# Mutating a nanobody against the ferric uptake regulator FUR

The surface this nanobody covered on FUR, the ferric uptake regulation protein from Clostridiaceae, centred on a helix displaying tryptophan, glutamine and leucine. An acidic stretch lay beside it, and the end of another helix was within reach of the binder's long CDR3 loop. Every structure and every verdict on binding here came from computation, not measurement.

Target sequence: MNIQLLLRQNGLKITKPRETILAILREADHGMDAEWIREQAVLRGIYINLSTVYRTLDLLEELNILEKFDLGDHRYNYVLKKDHHRHTLTCEICHKSVDMDCPMTKIEELINRETGFSIKEHHLELKGVCRECAQKKERNASSQKKGA

Starting nanobody: EVQLVESGGGLVEAGGSLRLSCVASGLTSSIYNMAWFRQVPGQEREFVSHINWNGGSTYYADSVKGRFTISRDNAKNAMYLQMNELKPDDTAVYYCAAEVLIRRGGYYRYGDVFWGQGTQVTVSS

Co-folded model of the target and the binder:
Amino acid sequence: MNIQLLLRQNGLKITKPRETILAILREADHGMDAEWIREQAVLRGIYINLSTVYRTLDLLEELNILEKFDLGDHRYNYVLKKDHHRHTLTCEICHKSVDMDCPMTKIEELINRETGFSIKEHHLELKGVCRECAQKKERNASSQKKGA
Amino acid sequence: EVQLVESGGGLVEAGGSLRLSCVASGLTSSIYNMAWFRQVPGQEREFVSHINWNGGSTYYADSVKGRFTISRDNAKNAMYLQMNELKPDDTAVYYCAAEVLIRRGGYYRYGDVFWGQGTQVTVSS
């Protein structure tokens, strides 16, 4: 990810706080809250006051560059939006398929919080029946009872 | 107890080289990001270099770019600073800093930053 290009493409001026916050998030292996991000800037020799961190995070989240999550600790954690892989749902009856975005980002952040593990890989296999086939199954059961 | 111990400092003539090491001990969790800072007595501590948790990104103060190289060995919980083309202005006490991820309130939310005691580097004309 080229941070200066990302900022320009979104109509944002290139500033040290914006570059620093995005670099911290790009290089992180997990989501971070605002206080953590400020501390990471200090470790790079860069001071950003907390209000500037919050304003920057709010702006980037509004522009859909970040995701934020309330993980139950009264603070939001922030992670860069990644290109999401998709999962295909295939009906076990009619074999029609629907694609969906991967739902695992928040779940992986919760697992990291609970265990300290950074999730590198997951496998998600979903089996089910589409709404149409489920409705037909209900009608067929009702028709058999009536035909009796 | 987490401890960071710097070594490799000393006296060297201008133009010379030194390699600093920082080794962490007493860890109950992992080291995240690490950095070198330096301080001349009577002055504020100055950023020198930073390396991220997996070694994939490095940062340098403008005054040391091209002369200093930071690296780390996560298997040994160690960080290194190769200092080439040393100048008298590089004379300082060099401090290692490391962030250790710890569990607070049942969650991994913050890491504490630990500092070493420092190693003296003196560059003579």
């Amino acid at each position: 990810m080229n941070i200066q290009l990302l900022l320009r493409q979104n109509g944002l001026k290139i500033t040290k706080p914006r570059e620093t916050i995005l670099a911290i998030l790009r290089e992180a292996d997990h989501g971070m809250d605002a206080e953590w991000i400020r501390e990471q800037a200090v470790l790079r020799g860069i001071y950003i006051n907390l209000s500037t961190v919050y304003r920057t995070l709010d702006l980037l989240e509004e522009l859909n560059i970040l995701e934020k999550f309330d993980l139950g600790d009264h603070r939001y954690n922030y992670v860069l939006k990644k290109d999401h892989h998709r999962h295909t749902l295939t009906c076990e009856i009619c074999h029609k398929s629907v694609d969906m975005d991967c739902p695992m980002t928040k779940i992986e952040e919760l697992i990291n919080r609970e265990t300290g593990f950074s999730i590198k890989e997951h496998h998600l296999e979903l089996k089910g029946v589409c709404r149409e086939c489920a409705q037909k199954k209900e009608r067929n059961a009702s028709s058999q009872k009536k035909g009796a | 107890e987490v401890q960071l111990v710097e070594s490799g400092g000393g006296l060297v003539e201008a133009g010379g080289s030194l390699r600093l090491s920082c080794v962490a001990s007493g860890l109950t969790s992992s080291i995240y990001n690490m950095a070198w800072f330096r301080q001349v007595p009577g002055q504020e501590r100055e950023f020198v270099s930073h390396i991220n948790w997996n070694g994939g990104s490095t940062y340098y103060a403008d005054s040391v770019k091209g002369r200093f190289t930071i690296s780390r060995d996560n298997a040994k919980n160690a960080m290194y600073l190769q200092m080439n083309e040393l100048k008298p202005d590089d004379t300082a006490v060099y401090y290692c800093a490391a962030e250790v991820l710890i569990r607070r309130g049942g969650y991994y939310r913050y890491g504490d930053v630990f500092w070493g005691q420092g190693t003296q580097v003196t560059v003579s004309s």

Residues were numbered sequentially along each chain, without an antibody scheme. Initially, binder Ala35, Phe37 and His50 surrounded target Leu43, while binder Asn33 and Glu99 hydrogen-bonded to target Gln40. Each mutant was built from, and compared with, the best design so far: the incumbent.

## S57T + L101Y + Y108F

The S57T + L101Y + Y108F mutant's predicted binding was weaker than the incumbent's. In CDR2, Thr57 still touched target Glu27 but lacked serine's hydrogen bond. In CDR3, Tyr101 gave up leucine's packing against target Trp36, and Phe108 lost a backbone hydrogen bond to target Arg113. Any of these losses could have mattered.

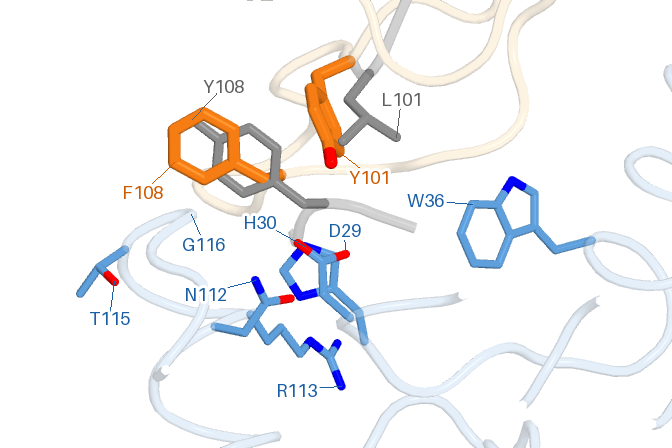
Y108F and L101Y with target Trp36 and Arg113, showing old side chains in gray, new ones in orange and target residues in blue. Each close-up shows one of several predicted models, with close polar atoms joined by dashes; the discussion ignores those that don't recur across predictions.

## W53R + R103Q

After W53R + R103Q, the binder showed a large loss in predicted affinity. Trp53 in CDR2 had rested on target Asp29 and hydrogen-bonded to the backbone of target Glu27, while Arg103 in CDR3 had bonded to that of target Glu114. The mutant could not be placed reliably, leaving its contacts unknown.

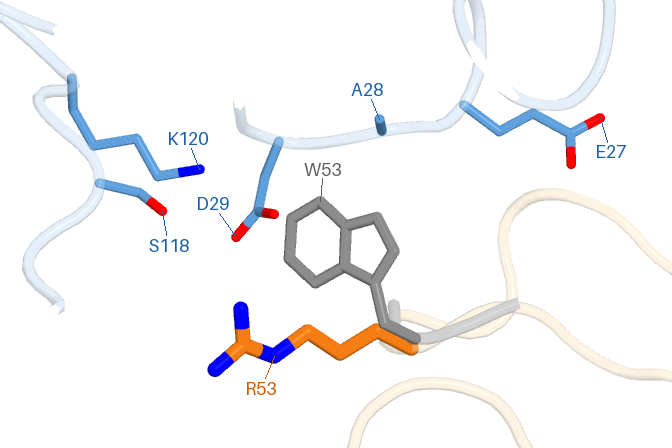
W53R laid onto the incumbent's pose, with target Glu27 and Asp29.

## Y32S + Y107K

Carrying Y32S + Y107K, the nanobody was expected to be a far weaker binder. Tyr32 in CDR1 had bonded to target Asp29 and covered His30 and Met32, and Tyr107 in CDR3 had leaned on target Arg113 and Glu114. No dependable pose emerged, but the loss of aromatic surface was a plausible cost.

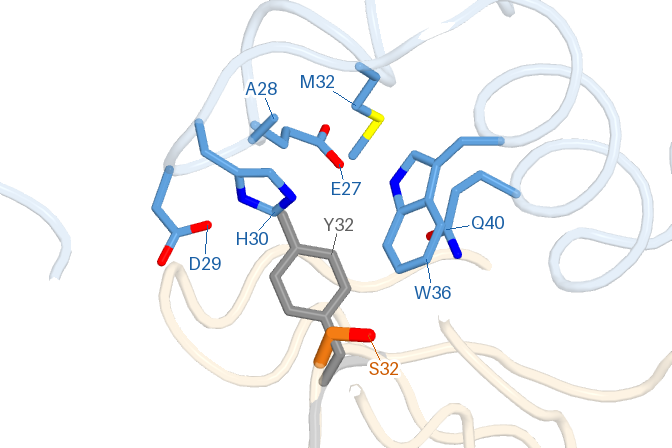
Y32S overlaid on the incumbent's pose, with target Asp29, His30 and Met32.

## R103S + G111K

For R103S + G111K, computed binding was much weaker than the incumbent's. Serine lacked the reach that had let binder Arg103 bond to target Glu114, and lysine added bulk where CDR3's Gly111 had grazed target Trp36 and Glu39. Without a trustworthy pose, both explanations remained guesses.

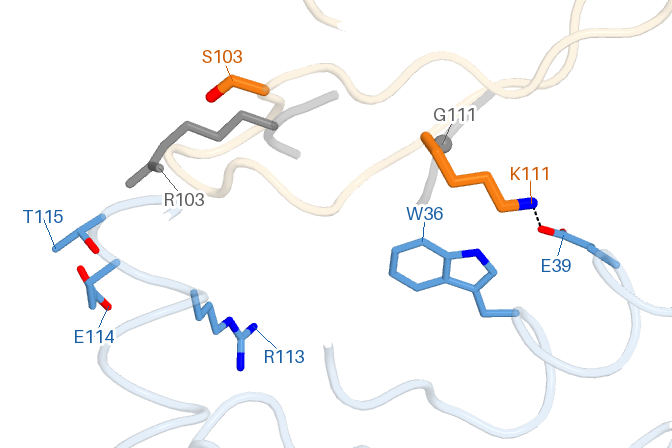
G111K and R103S with target Trp36, Glu39 and Glu114.

## Y32N + L101W + Y110K

After Y32N + L101W + Y110K, predicted affinity fell steeply. Besides removing the ring of binder Tyr32, the mutations replaced Leu101 and Tyr110, CDR3 residues that had packed against target Trp36. Disturbing that cover may have hurt, though the new arrangement was uncertain.

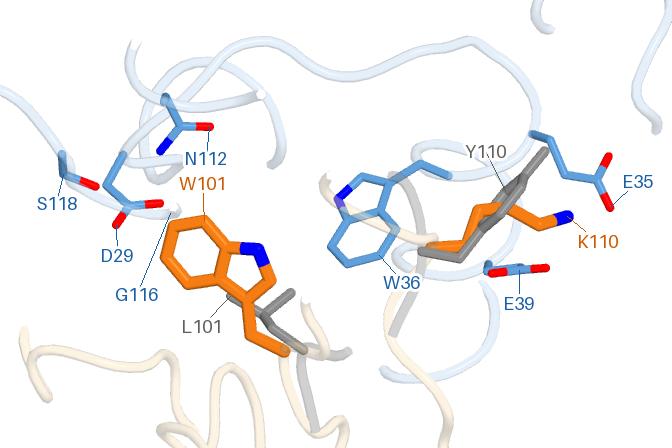
Y110K and L101W laid onto the incumbent's pose, with target Glu35, Trp36 and Glu39.

## W53A + S57Y + G106Y

With W53A + S57Y + G106Y, the nanobody was predicted to bind far more weakly. Binder Trp53 and Ser57 had both hydrogen-bonded to target Glu27, whereas CDR3's Gly106 had only brushed target Arg113. Each mutation changed side-chain size drastically, and no reliable pose showed which mattered.

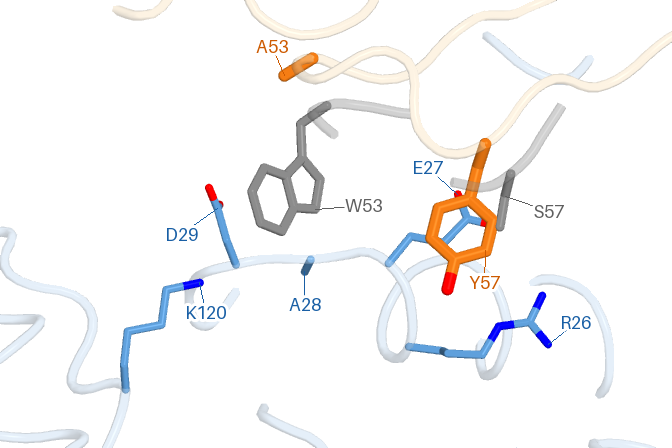
S57Y and W53A with target Glu27 and Asp29.

## Y32W + N33G + Y59F

Modelled binding of Y32W + N33G + Y59F was far weaker than the incumbent's. The mutations removed groups that had hydrogen-bonded CDR1's Tyr32 to target Asp29, its Asn33 to target Gln40, and CDR2's Tyr59 to target Glu27 and Arg44. Those polar losses perhaps contributed, but the mutant's placement was unresolved.

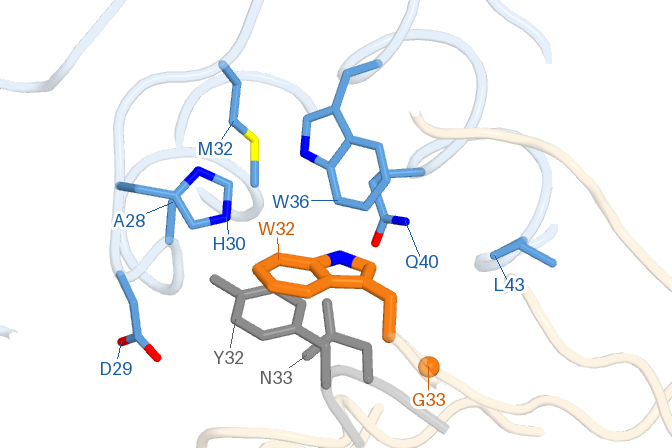
Y32W and N33G with target Asp29, Met32 and Gln40.

## S57V + Y59T + Y110H

After S57V + Y59T + Y110H, the binder lost predicted affinity. Its Val57 touched target Glu27 but had no hydroxyl to offer, and the short Thr59 no longer engaged target Glu27 or Arg44. Binder His110 stayed against target Trp36, making CDR2 the likelier source of trouble, although packing on target Asp29 and Thr115 also disappeared.

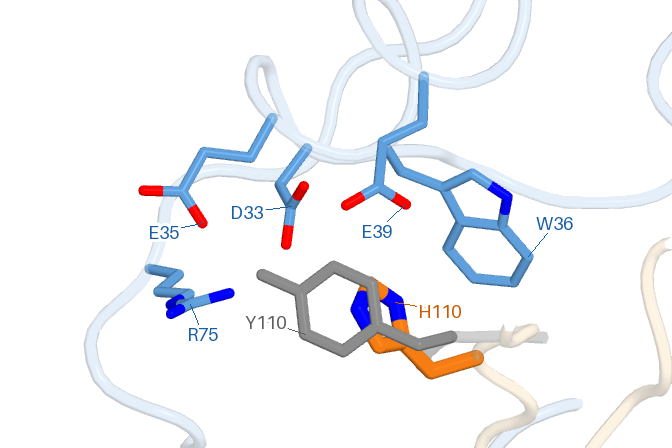
Y110H with target Glu35, Trp36 and Glu39.

## W53F + Y59W + G111K

Carrying W53F + Y59W + G111K, the nanobody was a far weaker binder in the prediction. Its positions 53 and 59, which had bonded to target Glu27, stayed aromatic but changed their hydrogen-bonding groups. Binder Lys111 might also have crowded target Trp36. No credible pose separated these possibilities.

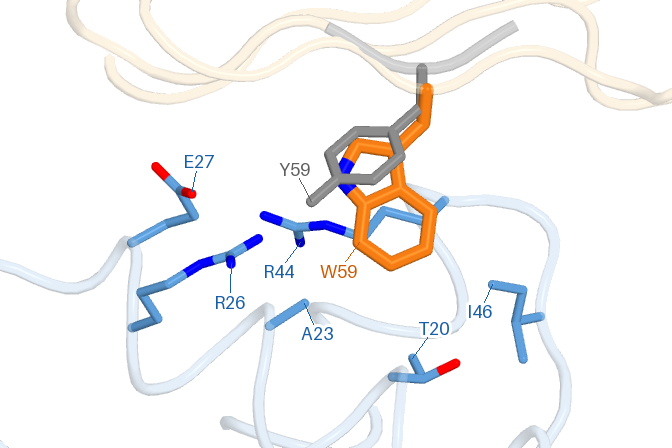
Y59W with target Glu27 and Arg44.

## Y59R + L101M + G111D

For Y59R + L101M + G111D, predicted binding was weaker than the incumbent's. Binder Arg59 left target Glu27 for Ile46 and the Arg44 backbone, bringing its positive charge near target Lys16, a possible repulsion. Binder Met101 kept contact with target Trp36 and added His30, while Asp111 found no consistent partner.

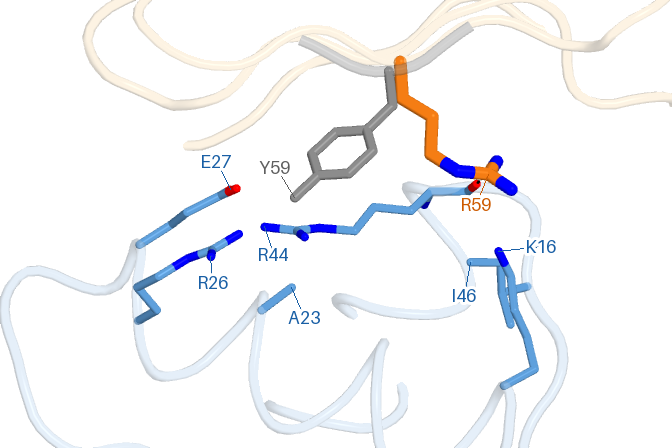
Y59R with target Lys16, Glu27, Arg44 and Ile46.

## Y107F + R109N

After Y107F + R109N, predicted affinity was about level with the incumbent's. Binder Phe107 preserved tyrosine's packing on target Arg113 and Glu114, suggesting the hydroxyl was dispensable in this pose. Asn109 in CDR3 removed a positive charge near target Arg75 but only skimmed target Trp36. The starting design remained the incumbent.

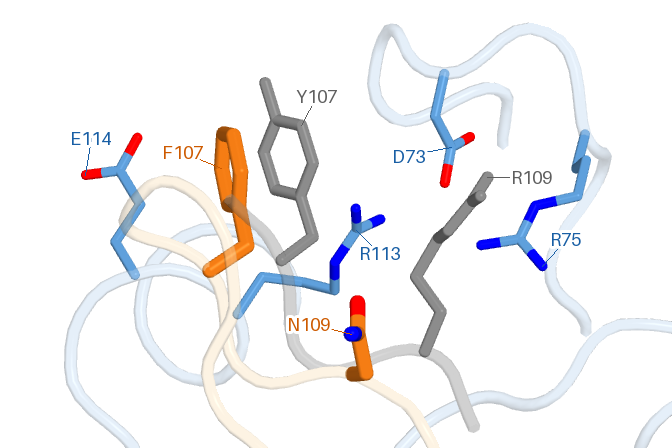
R109N and Y107F with target Arg75, Arg113 and Glu114.

## N33S + E99I + L101E

Carrying N33S + E99I + L101E, the nanobody was predicted to be a far stronger binder, and it became the incumbent. In CDR3, Glu99 had touched target Trp36 and bonded to Gln40; Ile99 instead lay across target Trp36, Glu39, Gln40 and Leu43. A branched hydrocarbon plausibly suited this partly greasy helix face better than a carboxylate, which is costly to bury. Binder Ser33 retained the bond to target Gln40, and Glu101 the packing on target Trp36.

Elsewhere, binder Asn52 gained hydrogen bonds to target Glu27 and Gln40, and Phe47 reached target Leu43, while binder Tyr32 and Trp53 lost their hydrogen bonds. No single mutation could be credited.

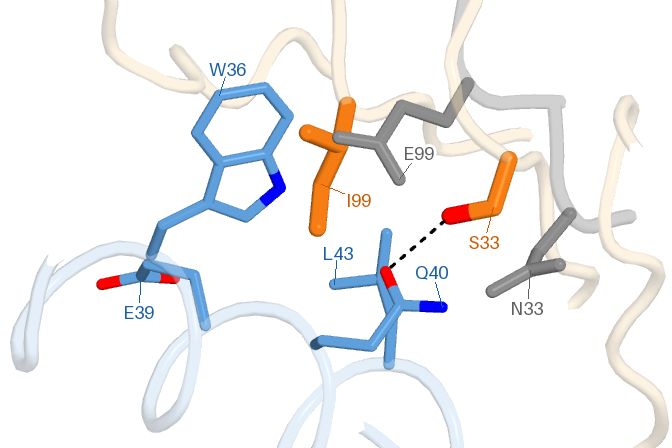
E99I and N33S with target Trp36, Glu39, Gln40 and Leu43.

## N54F + R109A

Computed binding of N54F + R109A was stronger than the new incumbent's, and both mutations were kept. Binder Arg109 had by then been bonding to target His30 and Asn112, but close to the like charge of target Arg113. Alanine surrendered those bonds and perhaps relieved repulsion or crowding: binder Tyr107 gained target Leu71 and Arg75, and Tyr108 gained target His30. Phe54 in CDR2, replacing an asparagine that had grazed target Asp29, made no lasting contact, so its contribution was unclear.

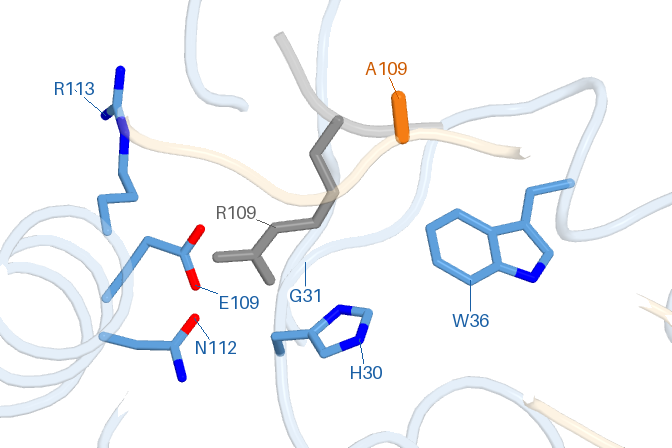
R109A with target His30, Asn112 and Arg113.

## Y32F + Y110F

After Y32F + Y110F, predicted affinity dropped sharply below the incumbent's. Binder Phe32 kept tyrosine's packing and extended it, but Phe110 left target Glu35, Trp36 and Glu39 for Arg75. Binder Tyr107 and Tyr108 also lost their new contacts. This suggested, without isolating it, that the Tyr110 hydroxyl helped position CDR3.

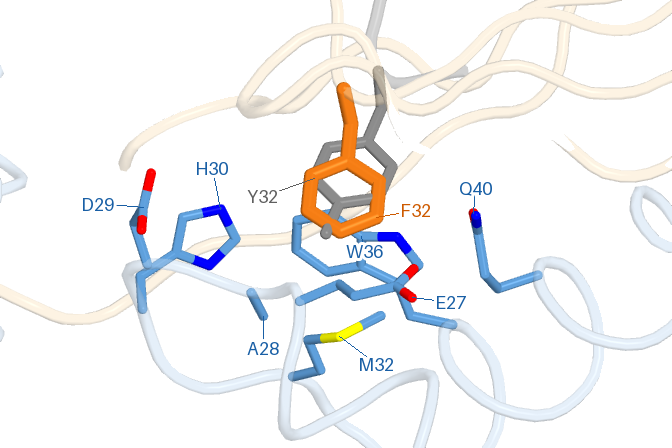
Y32F with target His30, Met32, Trp36 and Gln40.

## S57H + E101F + G106F

With S57H + E101F + G106F, the nanobody was expected to bind much more weakly. Binder Glu101 had hydrogen-bonded to target His30 and rested on Trp36; phenylalanine did neither. Binder His57 met target Glu27, and Phe106 found no stable partner. Binder His50 and Asn52 lost their bonds to target Gln40, suggesting that the disturbance reached the centre of the interface.

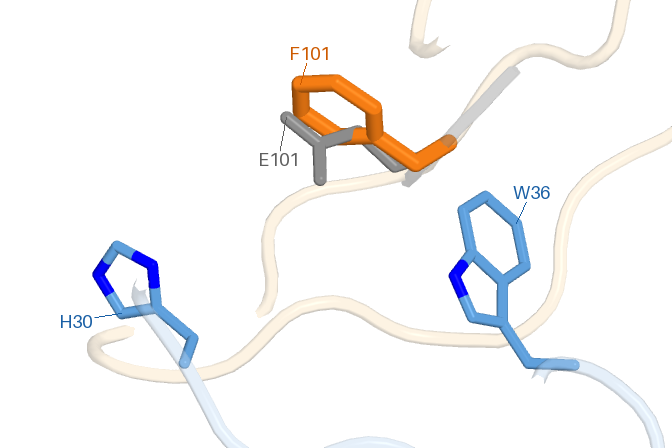
E101F with target His30 and Trp36.

## N52K + I99V + A109N

The N52K + I99V + A109N mutant's modelled binding was weaker than the incumbent's. Binder Ile99 had covered target Glu39, Gln40 and Leu43, whereas the smaller valine touched only Trp36. Binder Lys52 formed a salt bridge with target Asp29 but lost the bond to Gln40, as did binder His50. Asn109 bonded to target Arg75. Gains at the rim apparently could not offset central losses.

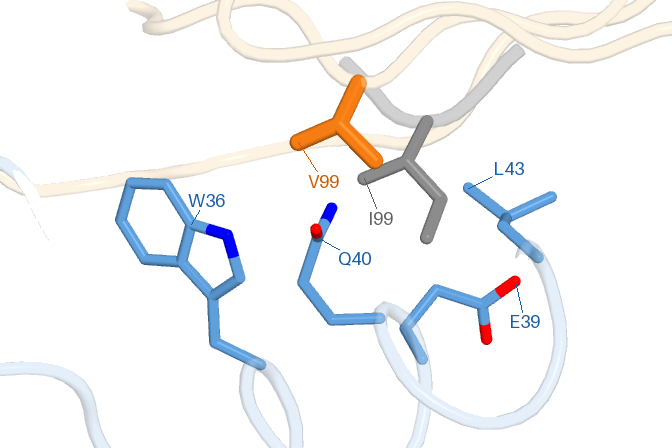
I99V with target Trp36, Glu39, Gln40 and Leu43.

## S33A + R103H

After S33A + R103H, the binder showed a large loss in predicted affinity. Alanine lacked the hydroxyl that had linked binder Ser33 to target Gln40, and histidine was shorter than binder Arg103, which had reached the backbone of target Arg113. Either could have mattered; the pose was too uncertain to tell.

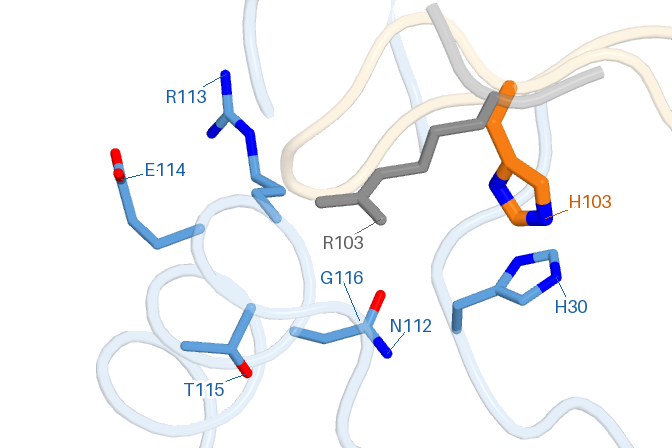
R103H overlaid on the incumbent's pose, with target Arg113 and Glu114.

## What the target wanted from a binder

The best design carried N33S + N54F + E99I + L101E + R109A. It was predicted to bind far more strongly than the start, through a confidently modelled interface.

Final nanobody: EVQLVESGGGLVEAGGSLRLSCVASGLTSSIYSMAWFRQVPGQEREFVSHINWFGGSTYYADSVKGRFTISRDNAKNAMYLQMNELKPDDTAVYYCAAIVEIRRGGYYAYGDVFWGQGTQVTVSS

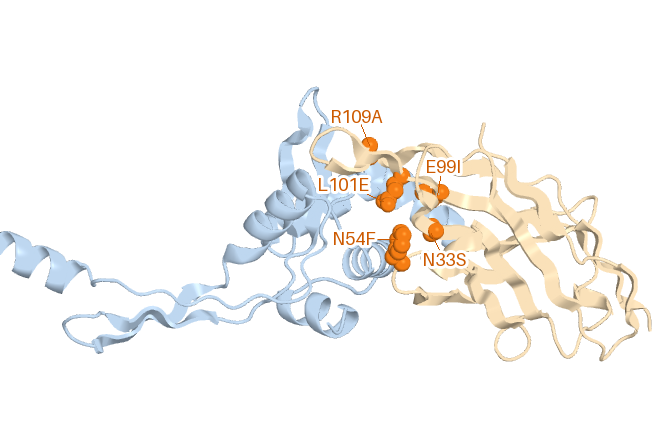
The whole final complex, with the target pale blue, the binder pale orange and the mutated side chains as orange spheres.

Because mutations always came in groups, preferences at single positions were inferences. At the centre, the predictions favored enclosing target Leu43 with the binder's nonpolar Ala35, Phe37, Phe47, Ala97, Ile99 and Val113, while binder Ser33, His50 and Asn52 supplied hydrogen bonds to target Gln40.

Around that core, they favored binder tyrosines at 32, 108 and 110 against target Trp36, at 59 across target Glu27 and Arg44, and at 107 beside target Leu71 and Arg75. They also favored a binder glutamate at 101 next to target His30, a long arginine at 103 reaching the target backbone, and a small, uncharged residue at 109.

The predictions disfavored mutants that replaced binder Tyr32, Trp53, Ser57, Tyr59, Arg103 or Tyr110, put an aromatic ring at 101, or added charge at 111. Even conservative swaps, such as tyrosine to phenylalanine or isoleucine to valine, accompanied weaker predicted binding when contacts with the target's central helix were lost.